The target is a retropepsin-like domain-containing protein from a Candidatus Woesearchaeota archaeon, possibly one domain of the full protein.

Target sequence: MISFDYKEIKEKSYPATPVTLLSQDNRIEIYAIIDSGSEVSLFDKELAKRLGINYRLTKEIRDMTGVSGRLLVYVHQLNISIGGRTVPRKIGVSDERTTSHNLLSRQGFFENFKITFDETNHKIFLE

The starting design is a 65-residue minibinder: LSGLTVEELIALERRVNRPLSDVFRALNDSGASEEAIRAQDALMDKVEEVFDPLIAAAEERERRQ

Predicted structure:
């Protein structure tokens, strides 16, 4: 069992966990908010650029609905480490410049962990 | 453009990018040549190059307020 405290972002506390994104040449550790409300994880296009990925060059492009309307999402597969486990999984990258957060969503994450949100103590438990 | 907020600049960039993203998807779905796809990708990169310094300047102005 691994636990993390919630992370304060812009004066708000969010259930976020450290995630390591791995490419052929680079690795980057970031915090991602756990999002049970979506299927595909979303990461900032600047992270894709830092990983050396041309994020638009993919065969899988999805339309999704965001707060600002239609969102075009470019889907890639890469190795991601969460809680000491590294697995290949799909991530989505959007063209949209955003002030929102990196999101760790249901596909490939919720299937691999029992996730507990302890809102009272602002803690996440991964089992 | 120097009078626009960060939020207004991001919204303007979105309005430019959405039709370009539609073209990019259409090229991919139709099996267009790699050359055509990369040309469209490069065009969208140029849009970002236009907006990056404008947004950075707006961020600095808003920080000083």
């Amino acid at each position: 069992m691994i636990s993390f405290d919630y992370k304060e972002i812009k004066e708000k506390s969010y259930p976020a966990t450290p995630v390591t994104l791995l490419s052929q040449d680079n690795r980057i550790e970031i915090y991602a908010i756990i999002d049970s409300g979506s299927e595909v994880s979303l990461f900032d296009k600047e992270l894709a650029k830092r990983l050396g990925i041309n994020y638009r060059l993919t065969k899988e492009i999805r339309d999704m609905t965001g707060v600002s309307g239609r969102l075009l999402v470019y889907v890639h597969q890469l190795n991601i480490s969460i809680g000491g486990r590294t697995v290949p999984r799909k991530i989505g990258v959007s063209d949209e410049r955003t002030t929102s957060h990196n999101l760790l969503s249901r596909q490939g994450f919720f299937e691999n962990f029992k996730i507990t949100f302890d809102e009272t103590n602002h803690k996440i438990f991964l089992e | 453009l120097s009078g626009l907020t960060v939020e207004e600049l991001i919204a303007l960039e979105r309005r430019v990018n959405r039709p370009l993203s539609d073209v990019f998807r259409a090229l991919n779905d139709s099996g267009a040549s790699e050359e055509a796809i990369r040309a469209q990708d490069a065009l969208m990169d140029k849009v970002e190059e236009v907006f990056d310094p404008l947004i950075a300047a707006a961020e600095e102005r808003e920080r000083r307020q």

The target's site spans helix residues K45, E46 and K49, strand residues including I61, D63, R70, L72 and Y74, and loop residues including Y55, R56 and D95 to R97. Two binder helices face it. All structures and binding changes here are computed predictions, not laboratory observations. Each step makes substitutions in the best binder so far, the incumbent, and is compared with it.

Q: Binder D45, on helix 2, forms a salt bridge with target R56. Is D45T predicted to bind better or worse than the starting design?

A: Better, and it becomes the incumbent. Threonine hydrogen-bonds to R56, while binder E48 gains a salt bridge to R56 and a hydrogen bond to target Y55. Removing one acid may free the arginine to pair with another.

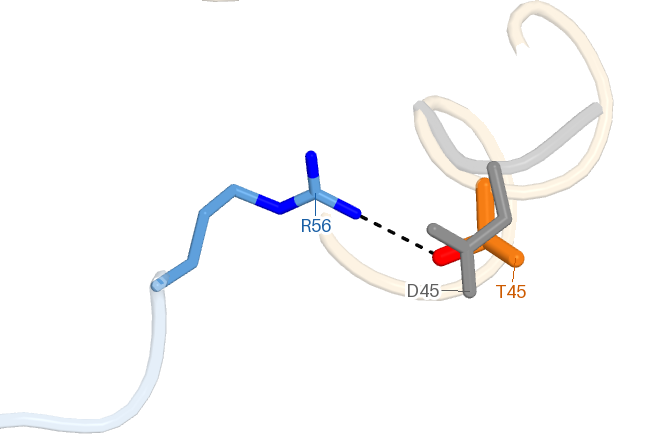
D45T beside target R56, with the old side chain gray, the new one orange and target residues blue. These views use one predicted model apiece and draw its polar contacts as dashes; only those that persist from model to model count as bonds in the text.

Q: Binder D22 pairs with target R70, D41 bonds to target N54 and R56, and M44 rests against R56. Is D22W/D41Y/M44D expected to be affinity-enhancing, affinity-reducing or affinity-neutral?

A: Strongly affinity-reducing, as predicted. The model cannot place this variant reliably. Trading two salt bridges for bulky rings while removing methionine's packing may be too much, but the effects cannot be separated.

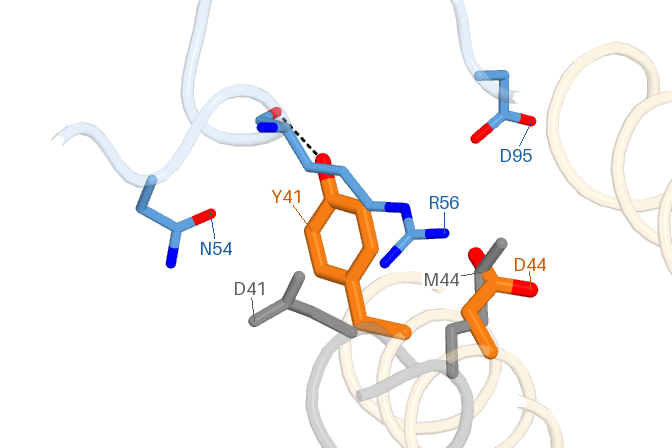
D41Y and M44D with target N54, R56 and D95.

Q: Binder S21 hydrogen-bonds to target D95, A26 has no lasting contact, and D41 bonds to target N54 and R56. Is the modelled effect of S21N/A26E/D41L on affinity enhancing, neutral or detrimental?

A: Enhancing in the model, and all three are kept. The binder shifts: N21 meets target L72, L41 lies against target I61 and Y74, and E26 stays clear. Leucine plausibly suits that hydrophobic patch better than aspartate, though no substitution is tested alone.

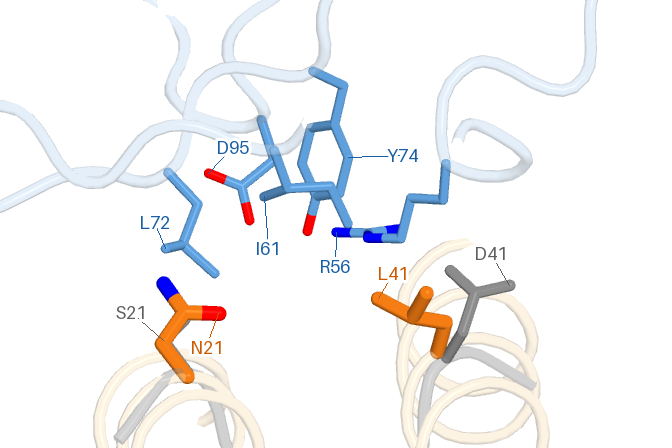
D41L and S21N with target R56, I61, L72, Y74 and D95, the old binder superimposed on the new pose.

Q: Binder F24 touches target I61 and L72, and L41 touches I61 and Y74. Binder E48 forms salt bridges with target K45, K49 and R56 and hydrogen-bonds to Y55. Is predicted binding gained or reduced with F24W/L41I/E48A?

A: Greatly reduced, with no dependable model of the complex. Alanine cannot replace the charge pairs of E48, and the reshaped hydrophobic residues may also fit poorly.

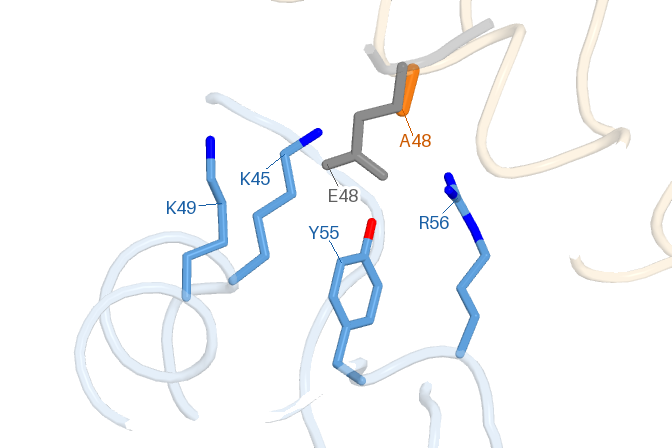
E48A with target K45, K49, Y55 and R56.

Q: Binder N17 grazes target D95, E48 sits among three positive target residues, and I55 leans on target R97. Does N17A/E48L/I55V do anything to predicted binding?

A: Yes, it weakens it sharply, leaving the binder's placement uncertain. Leucine offers bulk but no charge to the target's lysines and arginine, a likely cost, although the other substitutions may contribute.

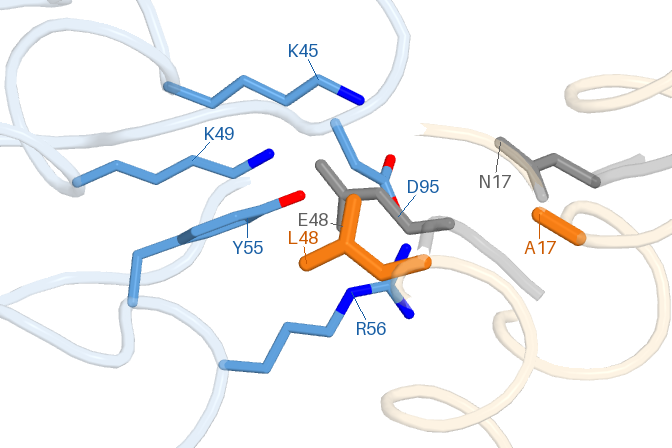
E48L and N17A with target K45, K49, Y55, R56 and D95.

Q: Binder N17 skims target D95, L41 covers target I61 and Y74, and E48 holds its three salt bridges. Does computed binding survive N17H/L41A/E48D intact?

A: No, it weakens severely, and no trustworthy pose emerges. Aspartate keeps the charge but may be too short to reach every partner, while alanine removes most of leucine's packing surface.

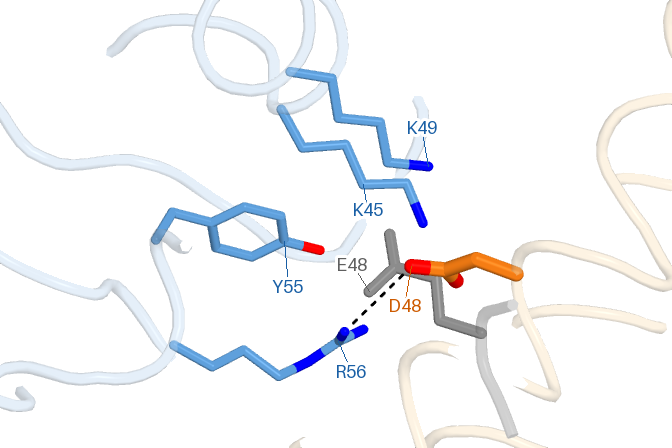
E48D with target K45, K49, Y55 and R56.

Q: Binder N17 lies at the edge of target D95, N21 touches target L72, and E48 engages target K45, K49, Y55 and R56. Should N17T/N21L/E48Q bind better or worse than the incumbent in the model?

A: Far worse, again without a reliable pose. Glutamine has glutamate's length but lacks its charge. Four E48 replacements have now fared badly, suggesting that both properties matter, though each came with other substitutions.

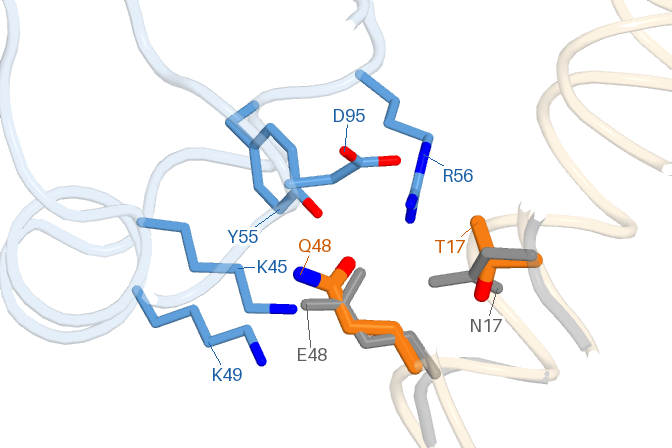
E48Q and N17T with target K45, K49, Y55, R56 and D95, the variant superimposed on the earlier design's pose.

Q: Binder N28, on helix 1, makes no steady contact in the incumbent. How is N28K predicted to fall: affinity-enhancing, affinity-reducing or affinity-neutral?

A: Affinity-enhancing by prediction, so it joins the incumbent. The lysine also stays off the target. Elsewhere, binder R14 gains packing against target E96 and T45 a hydrogen bond to target R56. Any effect seems indirect, and the contacts do not reveal its cause.

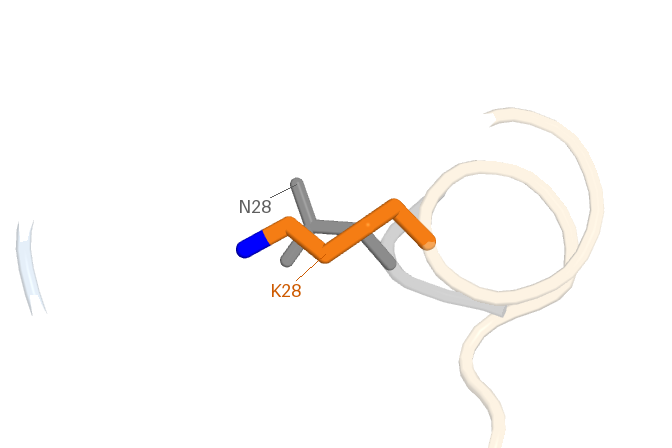
N28K, with no target residue close enough to draw.

Q: Binder R14 pairs with target E96, F24 rests on target I61 and L72, and R25 pairs with target D63 while lying near R70. Is R14E/F24Y/R25L computed to be enhancing, neutral or detrimental?

A: Detrimental to predicted affinity. E14 now faces the like-charged E96, and L25 contacts D63, R70 and L72 without a salt bridge. Binder N21 also loses a hydrogen bond to target D95. Y24 retains the ring's contacts, so losing the arginines is the likelier cause.

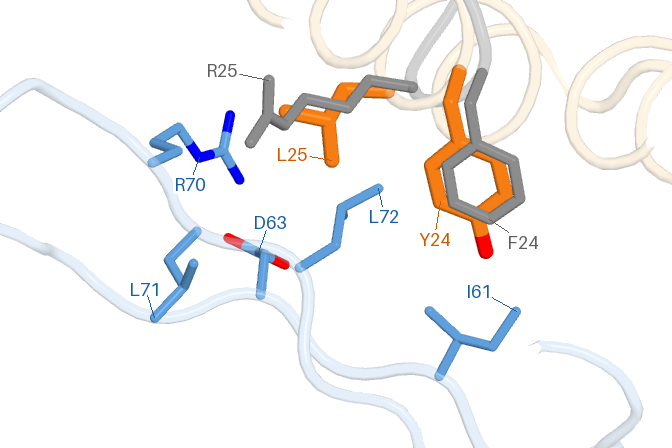
R25L and F24Y with target I61, D63, R70, L71 and L72.

Q: Binder E13 forms salt bridges with target K45 and R97. Is modelled binding gained or reduced with E13Q?

A: Reduced. Glutamine only brushes K45, and binder T45 loses its bond to target R56. Since the side chain hardly changes size, this single substitution points to the value of negative charge here.

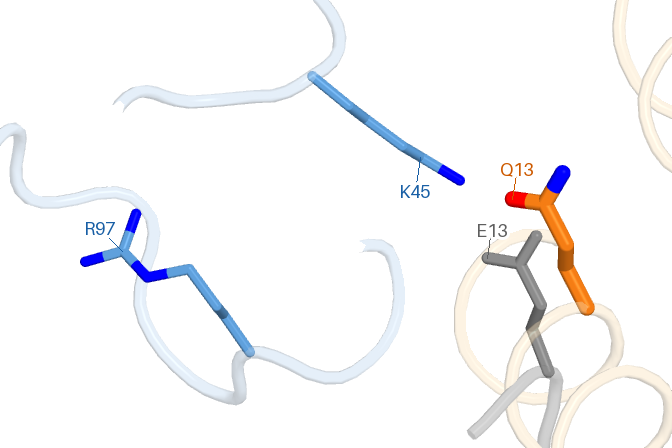
E13Q with target K45 and R97.

Q: Binder I10 lies against target R97, N21 touches target L72 and hydrogen-bonds to D95, and I37 has no regular partner. Does I10K/N21R/I37R do anything to expected binding?

A: Yes, it is predicted to weaken it. K10 scarcely reaches R97, and R37 finds no partner. R21 pairs with target E96, but binder R14 loses that same salt bridge, and L41 leaves target I61. The arginines may compete for one acid, and lysine may be unwelcome beside R97.

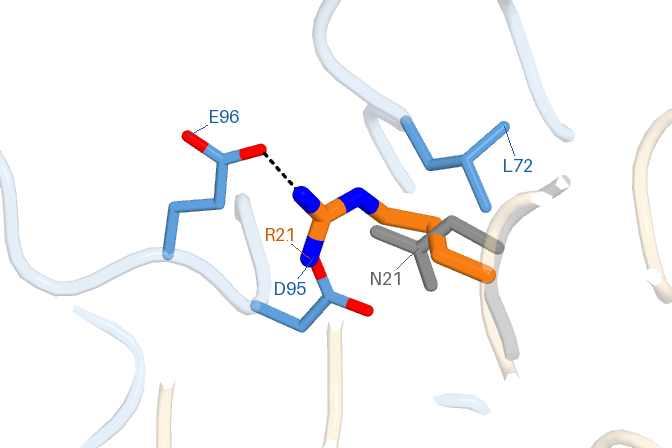
N21R with target L72, D95 and E96.

Q: Binder V50, on helix 2, has no consistent target contact. Does predicted binding survive V50A intact?

A: Yes, essentially intact, and the incumbent stays. Alanine makes no contact either, and it suits a helix, which probably explains the tolerance.

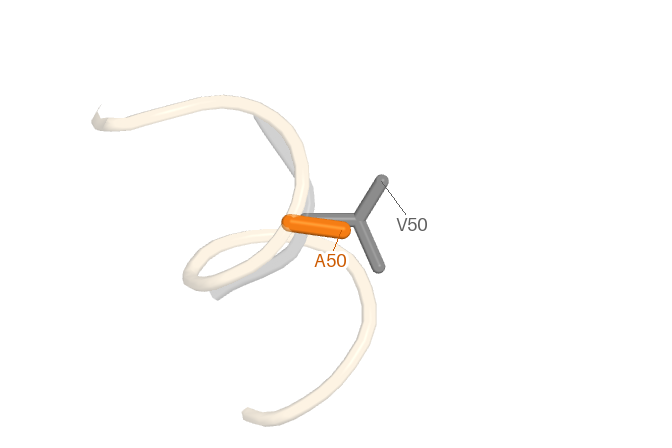
V50A, with no target residue near enough to show.

Q: Binder I55 rests against target R97. Is I55Y expected to bind better or worse than the incumbent?

A: Neither; it is predicted to be about the same and is not kept. The tyrosine still lies against R97, which gains a salt bridge with binder E59 but loses those with binder E13 and D52. The exchange may roughly balance out.

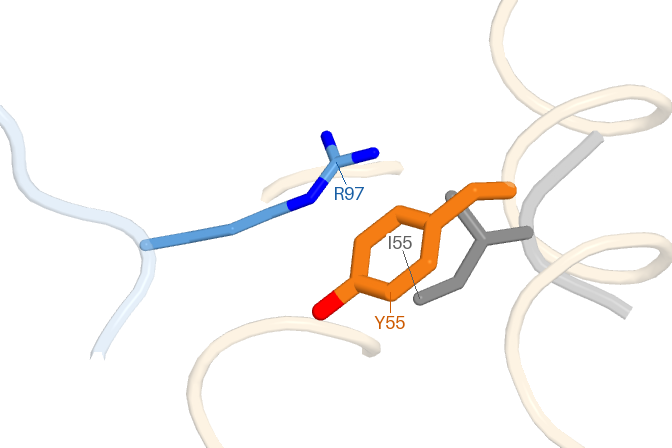
I55Y beside target R97.

Q: Binder I10, on helix 1, also touches target R97. Is I10D affinity-enhancing, affinity-reducing or affinity-neutral in the model?

A: About affinity-neutral as modelled, so I10 remains. Aspartate touches R97 without forming a salt bridge, and binder R14 loses its salt bridge to target E96. This position apparently does not require a hydrophobic residue.

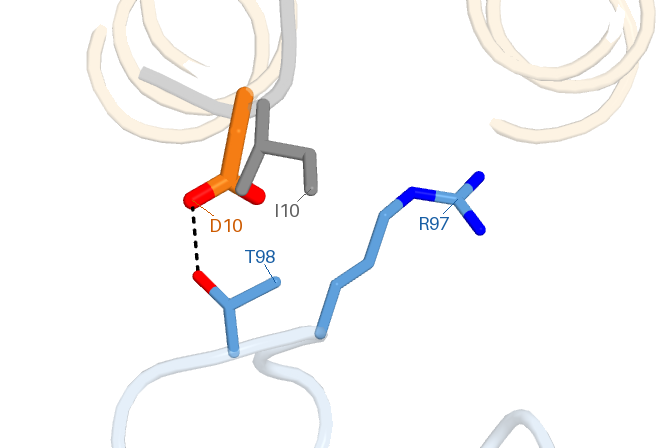
I10D with target R97 and T98.

Q: Binder R14 pairs with target E96, R25 with target D63, and D52 with target K49 and R97. Is the predicted effect of R14M/R25P/D52Y enhancing, neutral or detrimental?

A: Highly detrimental, with no credible placement of the binder. Three charged partners disappear together, and proline probably distorts helix 1, so no single cause can be assigned.

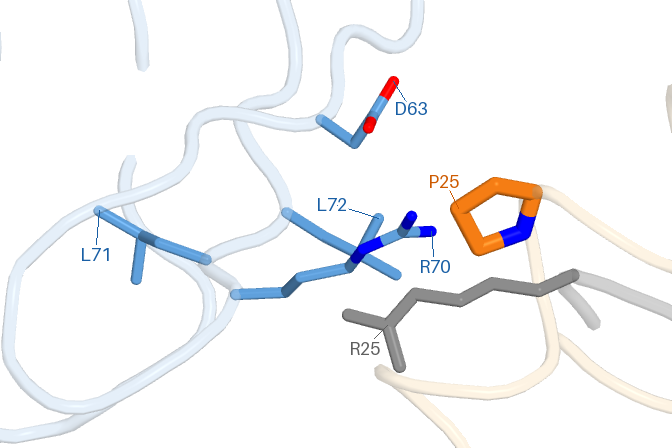
R25P with target D63, R70, L71 and L72.

Q: Binder L12 and E49 make no steady target contacts, while F24 sits on target I61 and L72. Is computed binding gained or reduced with L12A/F24Y/E49D?

A: Gained, and all three are carried forward. Y24 keeps both contacts, A12 and D49 stay off the target, and binder R18 gains a salt bridge with target E96. Tyrosine is evidently tolerated, but which substitution helps is unclear.

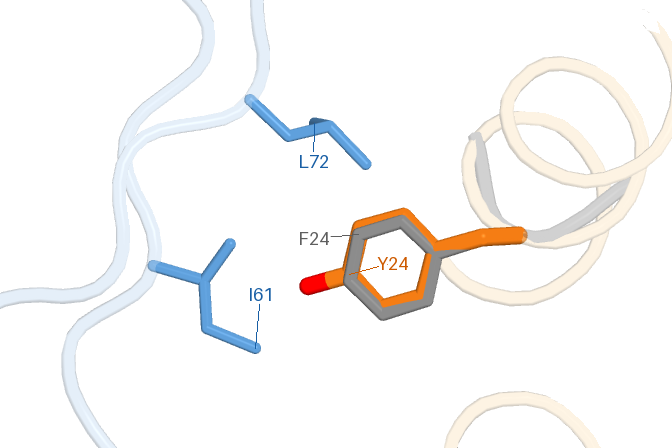
F24Y with target I61 and L72.

This design is the overall best, predicted to bind far better than the start and with a confidently modelled interface. It carries L12A/S21N/F24Y/A26E/N28K/D41L/D45T/E49D.

Final sequence: LSGLTVEELIAAERRVNRPLNDVYRELKDSGASEEAIRAQLALMTKVEDVFDPLIAAAEERERRQ

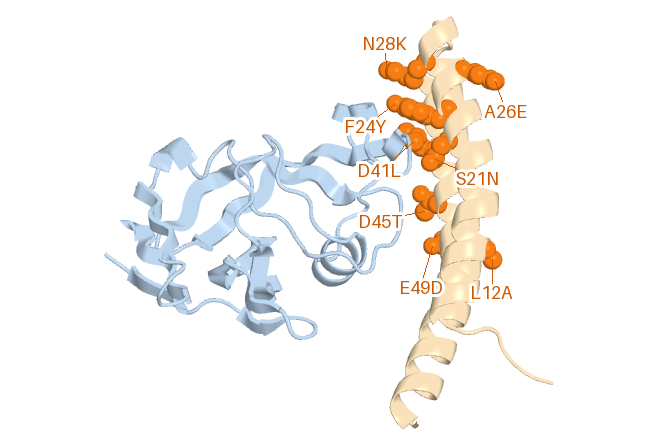
The final complex, with the target pale blue, the binder pale orange and side chains that differ from the start as orange spheres.

The predictions favor a binder that matches the target's charges and covers its hydrophobic strand patch. Glutamate at binder position 48 appears central, reaching target K45, K49, Y55 and R56, with M44 and a neutral T45 also meeting R56. Binder E13 and D52 supply acids to target R97, while arginines at 14 and 18 meet target E96 and one at 25 meets target D63.

Target I61 and L72 suit phenylalanine or tyrosine at binder position 24, supported by leucine at 41 and an asparagine at 21 that also bonds to target D95. Binder positions 10, 50 and 55 allow some variation. The predictions argue against neutralising binder E13 and, less directly because substitutions came in groups, against replacing E48, removing R14 and R25, crowding target E96 with another arginine, or putting proline in helix 1.